Side-chain replacements in a minibinder against a STAS domain-containing protein

The target was a STAS domain-containing protein from Planctomycetales.

Target sequence: MADYKRFNVDVTEGVTVIRPVDKELSDLVLQDELHEELMRFLVDEKPQKLVINFGTVEYCTTGIINSLLSVKKRVIAADGRFKMCCLTQHVHDAFRALNLEGTVFEVFPTEADAFASFG

Starting minibinder sequence: SEEEEDEEFLRIRIRLAKRLIRYYRSIIRENPEAAEILDEFLRENGLDDLSDEEFDEYFEGDDREQRIFLRKAEVVLQKIEEILFRAFRRRERR

The predicted pose of the binder on its target:
Amino acid sequence: MADYKRFNVDVTEGVTVIRPVDKELSDLVLQDELHEELMRFLVDEKPQKLVINFGTVEYCTTGIINSLLSVKKRVIAADGRFKMCCLTQHVHDAFRALNLEGTVFEVFPTEADAFASFG
Amino acid sequence: SEEEEDEEFLRIRIRLAKRLIRYYRSIIRENPEAAEILDEFLRENGLDDLSDEEFDEYFEGDDREQRIFLRKAEVVLQKIEEILFRAFRRRERR
């Protein structure tokens, strides 16, 4: 059973994949809960290879992007690597406009692409 | 409540907040409620007459001033995002 309300976790061959479950991350309560659960996951599990699959998320906010920055900071501080994949069109357009893709976050079209990038 | 100790991380968040303000400014022109909130924020902080380049470079105060700016900016961004989400839901209608 998953220990988290806001995302599912899978671990395969040393790669941890987090998949948020909410389609629209616009509610401040949902944003705060996602942030808290992500931080708790990182403290508890300390993943060395982390992928966040954003494929269900069709709307996100400043708060969610700040949470992703916090994830990156903590994973890198623990000598891990953090990647994202499967951005939906609206989210992807925002990431491009904000100059986040490639400069701040490594973003891949699919989980398979993200997995291959660790090799 | 956003009192992170790491100065480098604070500067990254400030840069993101500035990019978000510019991004929303470019897309909210047809939403008068959101535009008014953003314009008031810019005016209250002396930023309403800056070009995009001037805005990107303007606020380089010390860490205390940056934290104050960041808190204010994030409140404004949250208000704007709530308004934009209502517009997004209307278009999607599931």
């Amino acid at each position: 059973m998953a220990d988290y309300k806001r995302f599912n976790v899978d671990v395969t061959e040393g790669v941890t994949v987090i998949r948020p479950v909410d389609k629209e991350l616009s509610d401040l309560v949902l944003q705060d809960e996602l942030h808290e659960e992500l931080m708790r996951f990182l403290v508890d599990e300390k993943p060395q290879k982390l992928v966040i699959n954003f494929g269900t998320v069709e709307y996100c906010t400043t708060g969610i992007i700040n949470s992703l920055l916090s994830v990156k900071k903590r994973v890198i501080a623990a000598d891990g690597r953090f990647k994202m994949c499967c951005l939906t069109q609206h989210v992807h357009d925002a990431f491009r406009a904000l100059n986040l893709e490639g400069t701040v976050f490594e973003v891949f079209p699919t989980e398979a692409d993200a997995f291959a990038s660790f090799g | 409540s956003e009192e992170e100790e790491d100065e480098e991380f604070l500067r990254i968040r400030i840069r993101l907040a500035k990019r978000l303000i510019r991004y929303y400014r470019s897309i909210i022109r047809e939403n008068p409620e959101a535009a008014e909130i953003l314009d008031e924020f810019l005016r209250e902080n002396g930023l309403d007459d800056l070009s995009d380049e001037e805005f990107d470079e303007y606020f380089e105060g010390d860490d205390r001033e940056q934290r104050i700016f960041l808190r204010k900016a994030e409140v404004v961004l949250q208000k704007i995002e709530e308004i934009l989400f209502r517009a997004f839901r209307r278009r999607e209608r599931r």

All structures and binding changes described here were computed predictions, and none was measured.

The first design combined R13→K in helix 1 of the binder with R89→K in helix 4, where the arginines had only grazed target N66 and E24, respectively. Predicted recognition of the target was poorer than with the starting sequence, which remained the template. K89 formed a salt bridge with target E24, but binder E92 also came near that like charge, possibly offsetting the gain. K13 made only faint contacts.

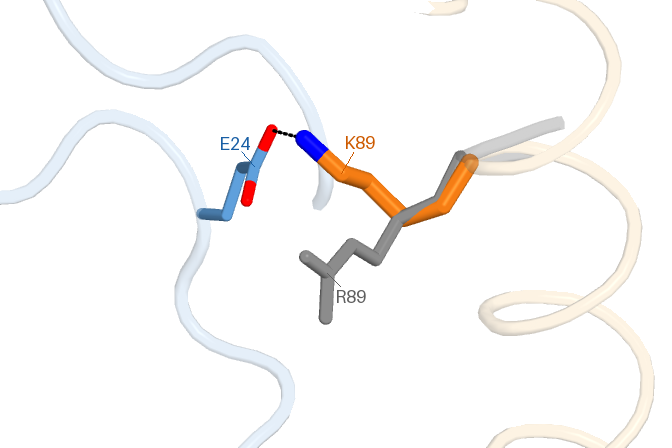
R89→K beside target E24, with the old side chain in gray, the new one in orange and target residues in blue. Dashes in these pictures mark polar contacts in a single prediction; some don't hold up in repeat predictions, and the text doesn't count them.

The replacement L20→A shortened a helix 1 side chain that had rested against target T62 and L98. This design showed better predicted binding and became the template. Alanine hardly reached either residue, but binder L16 now met target L98 and binder R19 met target N99, although F9 lost target L69. The smaller side chain may have let the helix settle more favorably.

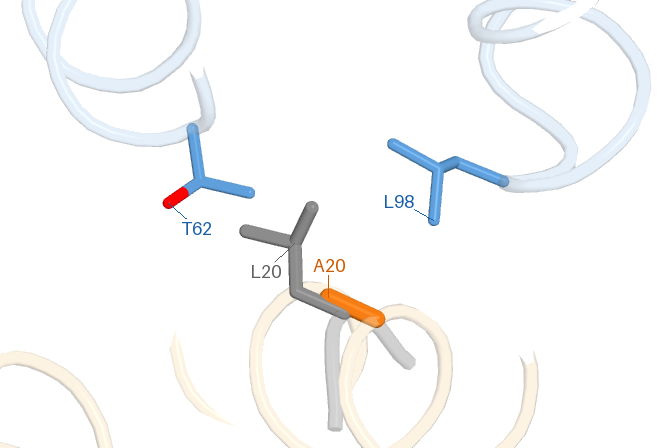
L20→A with target T62 and L98.

F9→N and F88→K removed aromatic rings from helices 1 and 4, the former lying against target K72 and K73, the latter against target Y59 and H90. With both made, the binder was predicted to bind far more loosely. N9 only brushed target K73, and K88 exchanged the ring's contacts for a salt bridge with target E24. That charge pair apparently could not make up for the lost nonpolar packing.

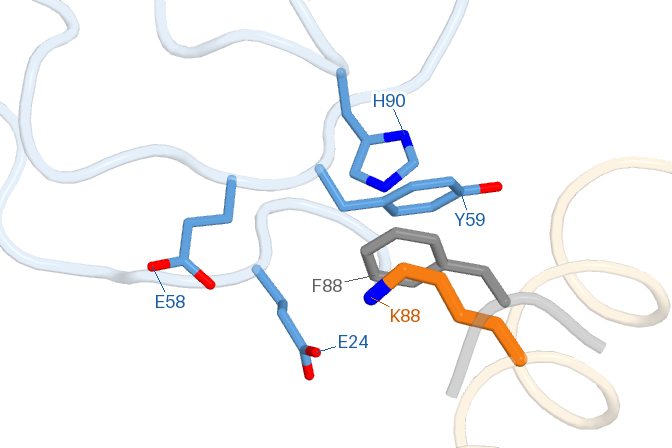
F88→K with target E24, E58, Y59 and H90.

A20→G was paired with L84→F in helix 4. The alanine had lightly touched target T62 and L98, and the leucine target Y59. Computed binding was much weaker than the template's. F84 gained no real contact, while binder Y23 lost target A97 and binder E81 lost its backbone hydrogen bond to target Y59. Glycine may have loosened helix 1, or the larger ring may have fitted poorly.

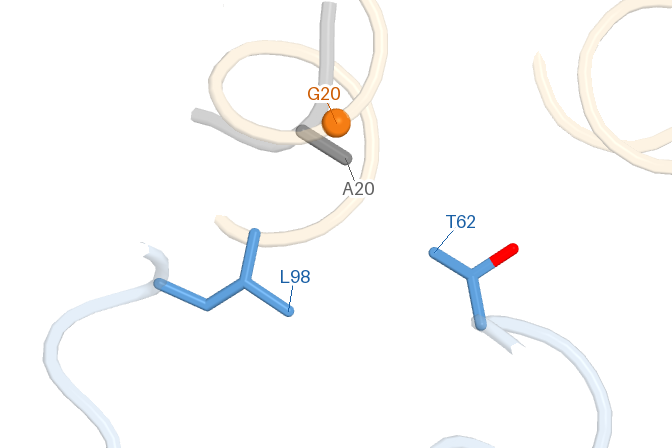
A20→G with target T62 and L98.

L16→V altered a helix 1 residue seated against target I65 and L98, and D63→P a helix 4 residue with no lasting target contact. Predicted recognition was about equal to the template's, and neither was kept. Valine only skimmed target I65, L69, L98 and L100, and proline stayed clear of the interface. This hydrophobic patch seemed to tolerate a smaller occupant.

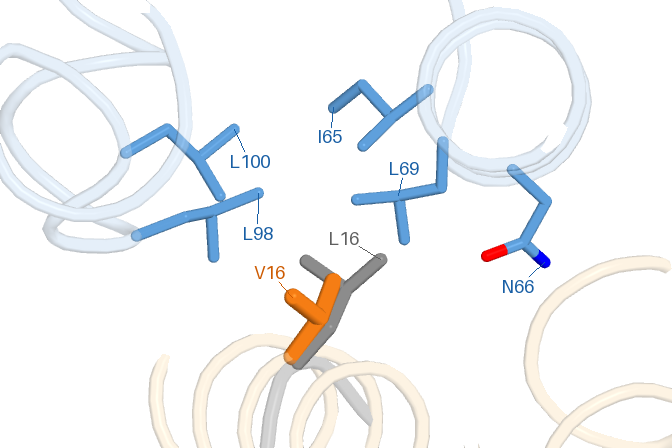
L16→V with target I65, N66, L69, L98 and L100.

L16→I changed the same leucine, together with E81→D in helix 4, where glutamate had lain against target T61 and T62 and hydrogen-bonded to T62 and Y59. The design showed essentially unchanged predicted binding, and the template stood. I16 contacted target I65 and L100. D81 lost the Y59 bond but still bonded to the side chain and backbone of T62, which may have sufficed.

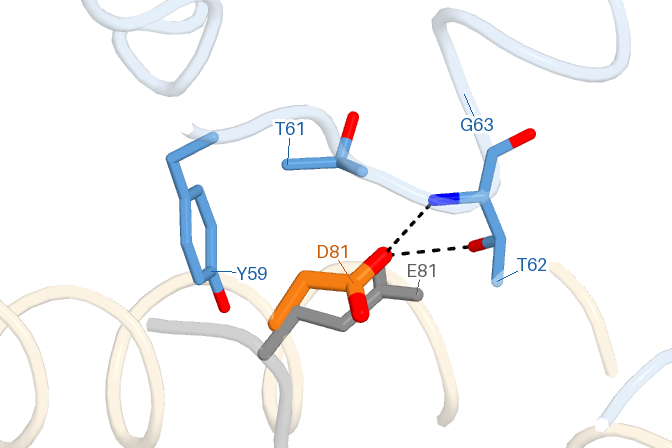
E81→D with target Y59, T61, T62 and G63.

L16→I was next combined with E74→L, which replaced a helix 4 glutamate hydrogen-bonded to target N66. The binder was then predicted to bind more tightly, and both replacements entered the template. I16 nestled among target I65, L69 and L100. L74 made little contact, but binder R13 now reached target L69 and hydrogen-bonded to the side chain and backbone of N66. Removing the glutamate may have freed N66 for the arginine, although neither replacement was tested alone.

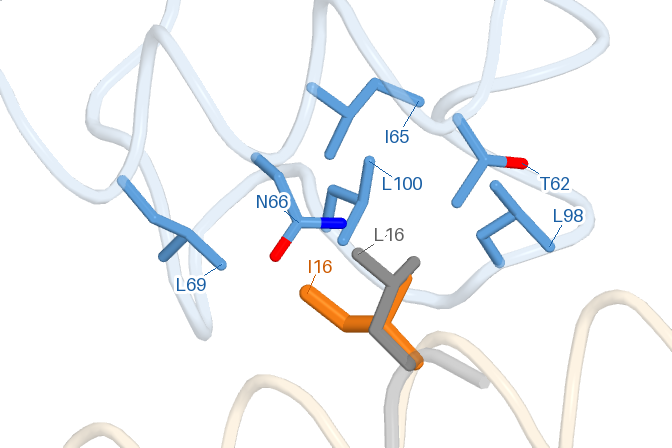
L16→I with target T62, I65, N66, L69, L98 and L100.

D6→Q and R13→M both fell in helix 1. D6 had formed a salt bridge with target K73, while R13 had hydrogen-bonded to target N66 and S70 and leaned on L69. Modelled binding was far weaker than the template's. Q6 scarcely met K73, and M13 lay against N66 and L69 without those bonds. The lost polar pairings probably mattered, in unknown proportions.

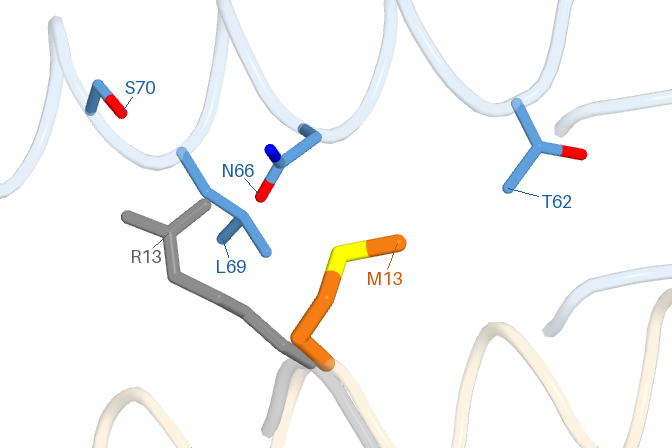
R13→M with target T62, N66, L69 and S70.

R19→G removed a helix 1 side chain lying against target L98 and N99, while L74→E restored glutamate where leucine had grazed target T62 and N66. Predicted recognition was poorer than the template's. G19 retained little contact, though binder R15 bonded to the backbone of target N99. E74 regained its bond to N66, and binder R13 lost its bonds to N66 and S70. This supported competition for N66, although the glycine may also have contributed.

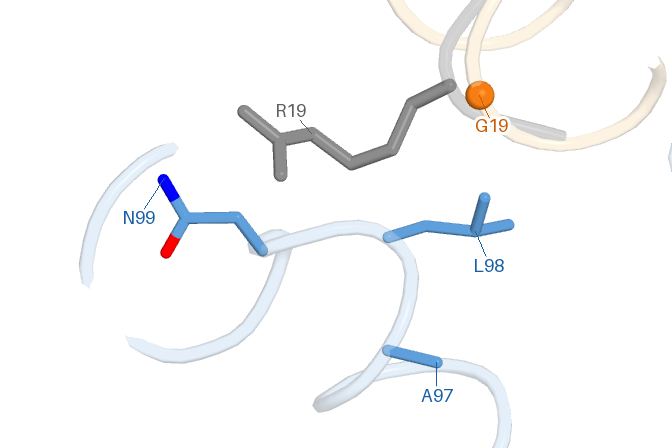
R19→G with target A97, L98 and N99.

F88→L alone replaced the helix 4 ring that contacted target Y59 and H90. The design showed about the same predicted binding and was not retained. Leucine kept both partners, with some rearrangement of neighboring contacts, suggesting that a sizeable hydrophobic group could serve here without being aromatic.

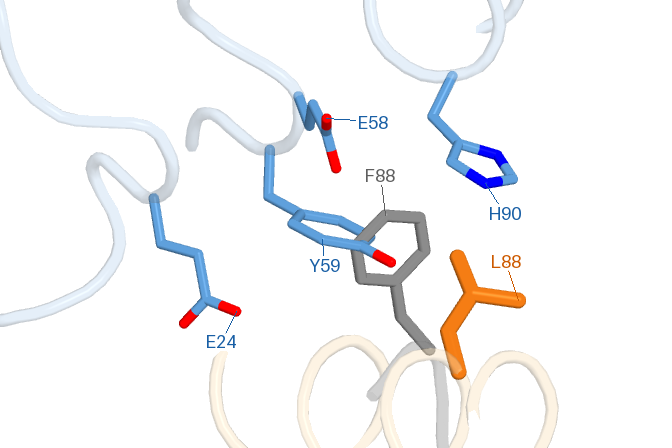
F88→L with target E24, E58, Y59 and H90.

I16→F enlarged the helix 1 residue enclosed by target I65, L69 and L100. With this replacement, the binder was expected to bind more loosely. The ring kept I65 and L100 but met T62 in place of L69. Since leucine, isoleucine and valine had all been tolerated, phenylalanine was probably too bulky for the site.

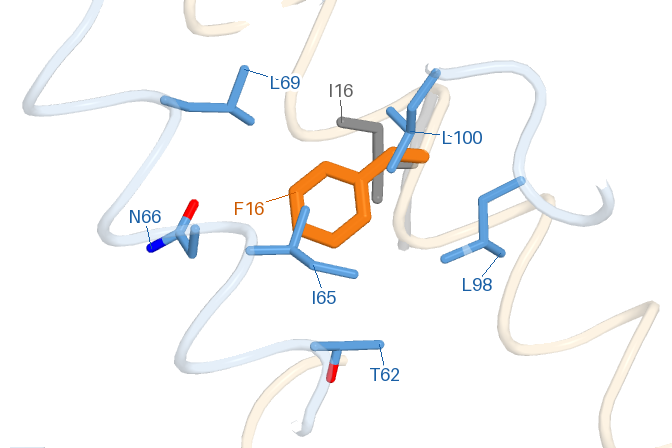
I16→F with target T62, I65, N66, L69, L98 and L100.

R19→T was combined with E81→H. The arginine had contacted target L98 and N99, and the glutamate target Y59, T61 and T62. Computed binding was on par with that of the template, which was retained. T19 kept L98, while H81 preserved the glutamate's contacts and added hydrogen bonding to Y59. Position 81 therefore seemed to depend more on hydrogen bonding than on negative charge.

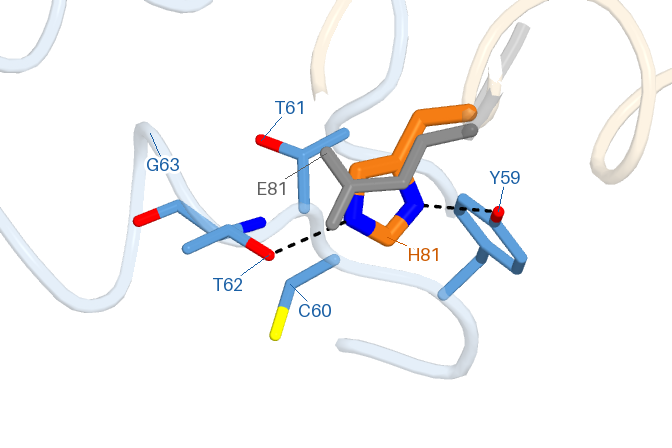
E81→H with target Y59, C60, T61, T62 and G63.

R13→T shortened the arginine bonded to target N66 and S70, while E82→Q neutralized a helix 4 residue in slight contact with target S26 and L28. Predicted recognition was far poorer than the template's. T13 only brushed target N66 and L69, probably being too short to maintain the bonds. Q82 remained peripheral, but binder Q78 lost its hydrogen bonds to target S26 and Q31, so either helix could have been responsible.

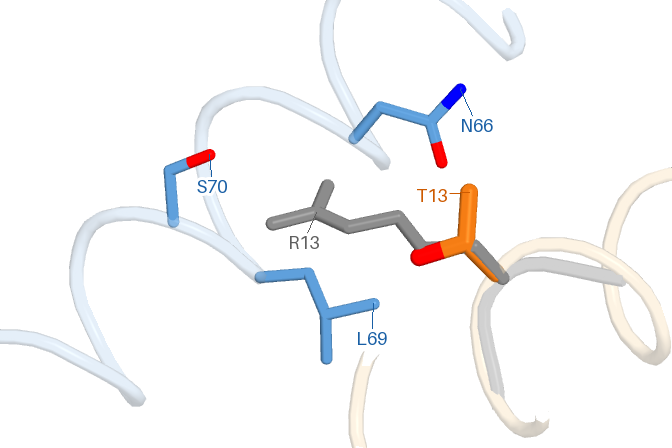
R13→T with target N66, L69 and S70.

E5→L and Y23→R lay toward opposite ends of helix 1, where the glutamate had just reached target A77 and the tyrosine had rested on target A97. The design showed better predicted binding and became the template. L5 settled against target K73 and A77, and R23 spanned target A94 and A97. Both plausibly extended the packing through their aliphatic carbons, but their effects were not separated.

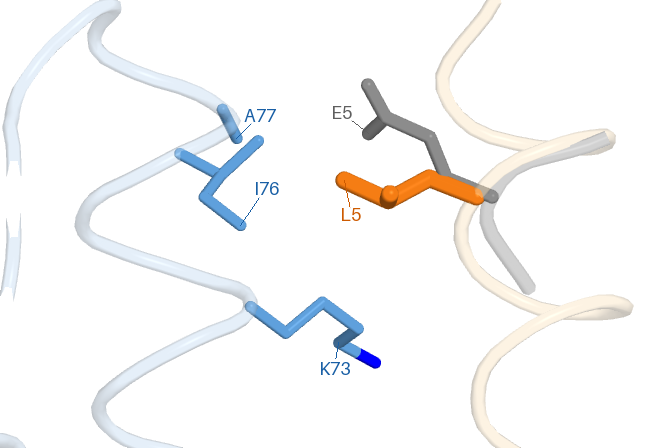
E5→L with target K73, I76 and A77.

F9→K replaced the helix 1 ring lying across target L69, K72 and K73, and F85→Y added a hydroxyl to the helix 4 ring against target E24, S26 and Y59. The binder was then predicted to bind much more loosely. Y85 kept its partners and hydrogen-bonded to E24, whereas K9 sat close to the like charge of K73. Binder L5 also lost its contacts, and binder Q78 its bond to target Q31. Repulsion and lost packing at position 9 seemed the likelier cause.

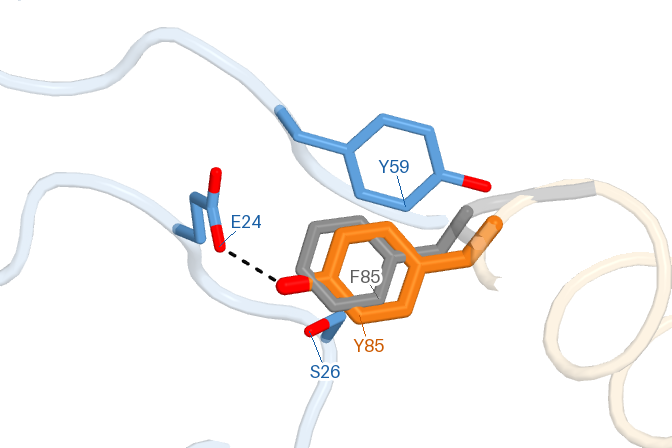
F85→Y with target E24, S26 and Y59.

I16→V trimmed the side chain held by target I65, L69 and L100. Modelled binding was comparable to the template's, and isoleucine stayed. Valine touched these residues and target T62 and L98 only lightly, again suggesting that underfilling the site cost less than overfilling it.

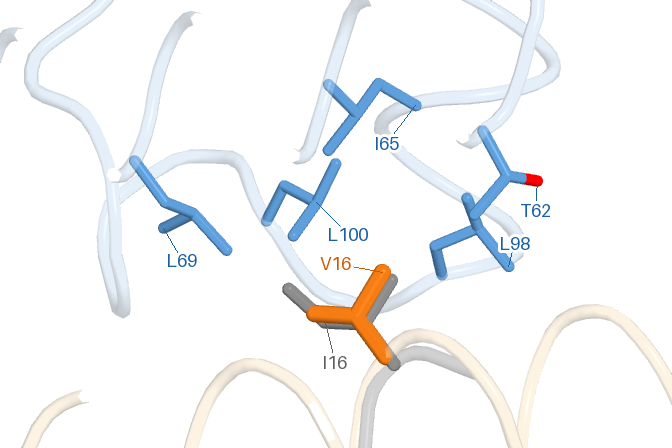
I16→V with target T62, I65, L69, L98 and L100.

Q78→Y and E81→S changed residues a turn apart in helix 4. Q78 had contacted target L28 and hydrogen-bonded to Q31 and the S26 backbone, while E81 had engaged target Y59, T61 and T62. Predicted recognition was far poorer than the template's. Y78 lay against L28 and Q31 but traded its former bonds for one to the L28 backbone. S81 kept only the backbone bond to Y59, and binder F88 lost target Y59 and H90. Serine was probably too short to bond to T62 as aspartate and histidine had, though the tyrosine may have shared the blame.

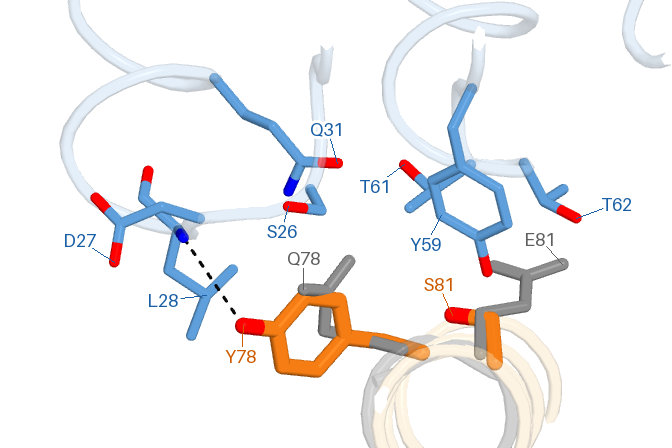
Q78→Y and E81→S with target S26, D27, L28, Q31, Y59, T61 and T62.

The best design was the template carrying E5→L, L16→I, L20→A, Y23→R and E74→L, which was predicted to bind far better than the starting minibinder.

Final sequence: SEEELDEEFLRIRIRIAKRAIRRYRSIIRENPEAAEILDEFLRENGLDDLSDEEFDEYFEGDDREQRIFLRKALVVLQKIEEILFRAFRRRERR

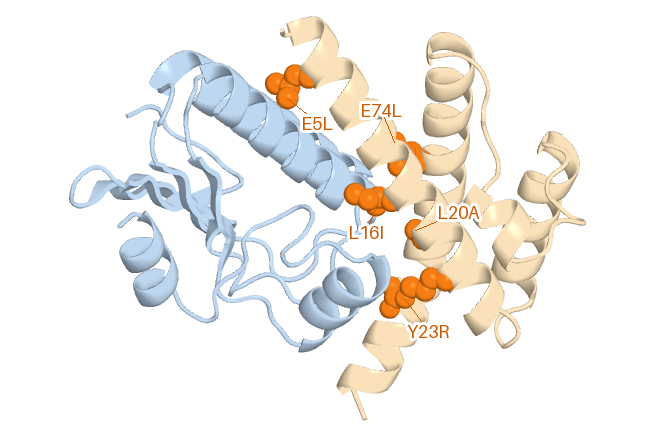
The final complex, with the target in pale blue, the binder in pale orange and side chains differing from the start as orange spheres.

The predictions favored an interface carried by binder helices 1 and 4, although many preferences were inferred from paired replacements. In helix 1, they favored phenylalanine at position 9 and aspartate at 6 near target K73, arginine at 13 for target N66 and S70, a medium aliphatic residue at 16 against target I65, L69 and L100, and alanine at 20. Leucine at 5 and arginine at 23 together extended this surface.

In helix 4, they favored leucine over glutamate at 74, glutamine at 78 for target S26 and Q31, a residue at 81 able to hydrogen-bond to target T62, and hydrophobic side chains at 85 and 88 around target Y59. The predictions argued against a ring at 16 and, less directly, against glycine at 19 or 20, polar or positively charged residues at 9, lysine at 88, and side chains at 13 or 81 that surrendered their hydrogen bonds.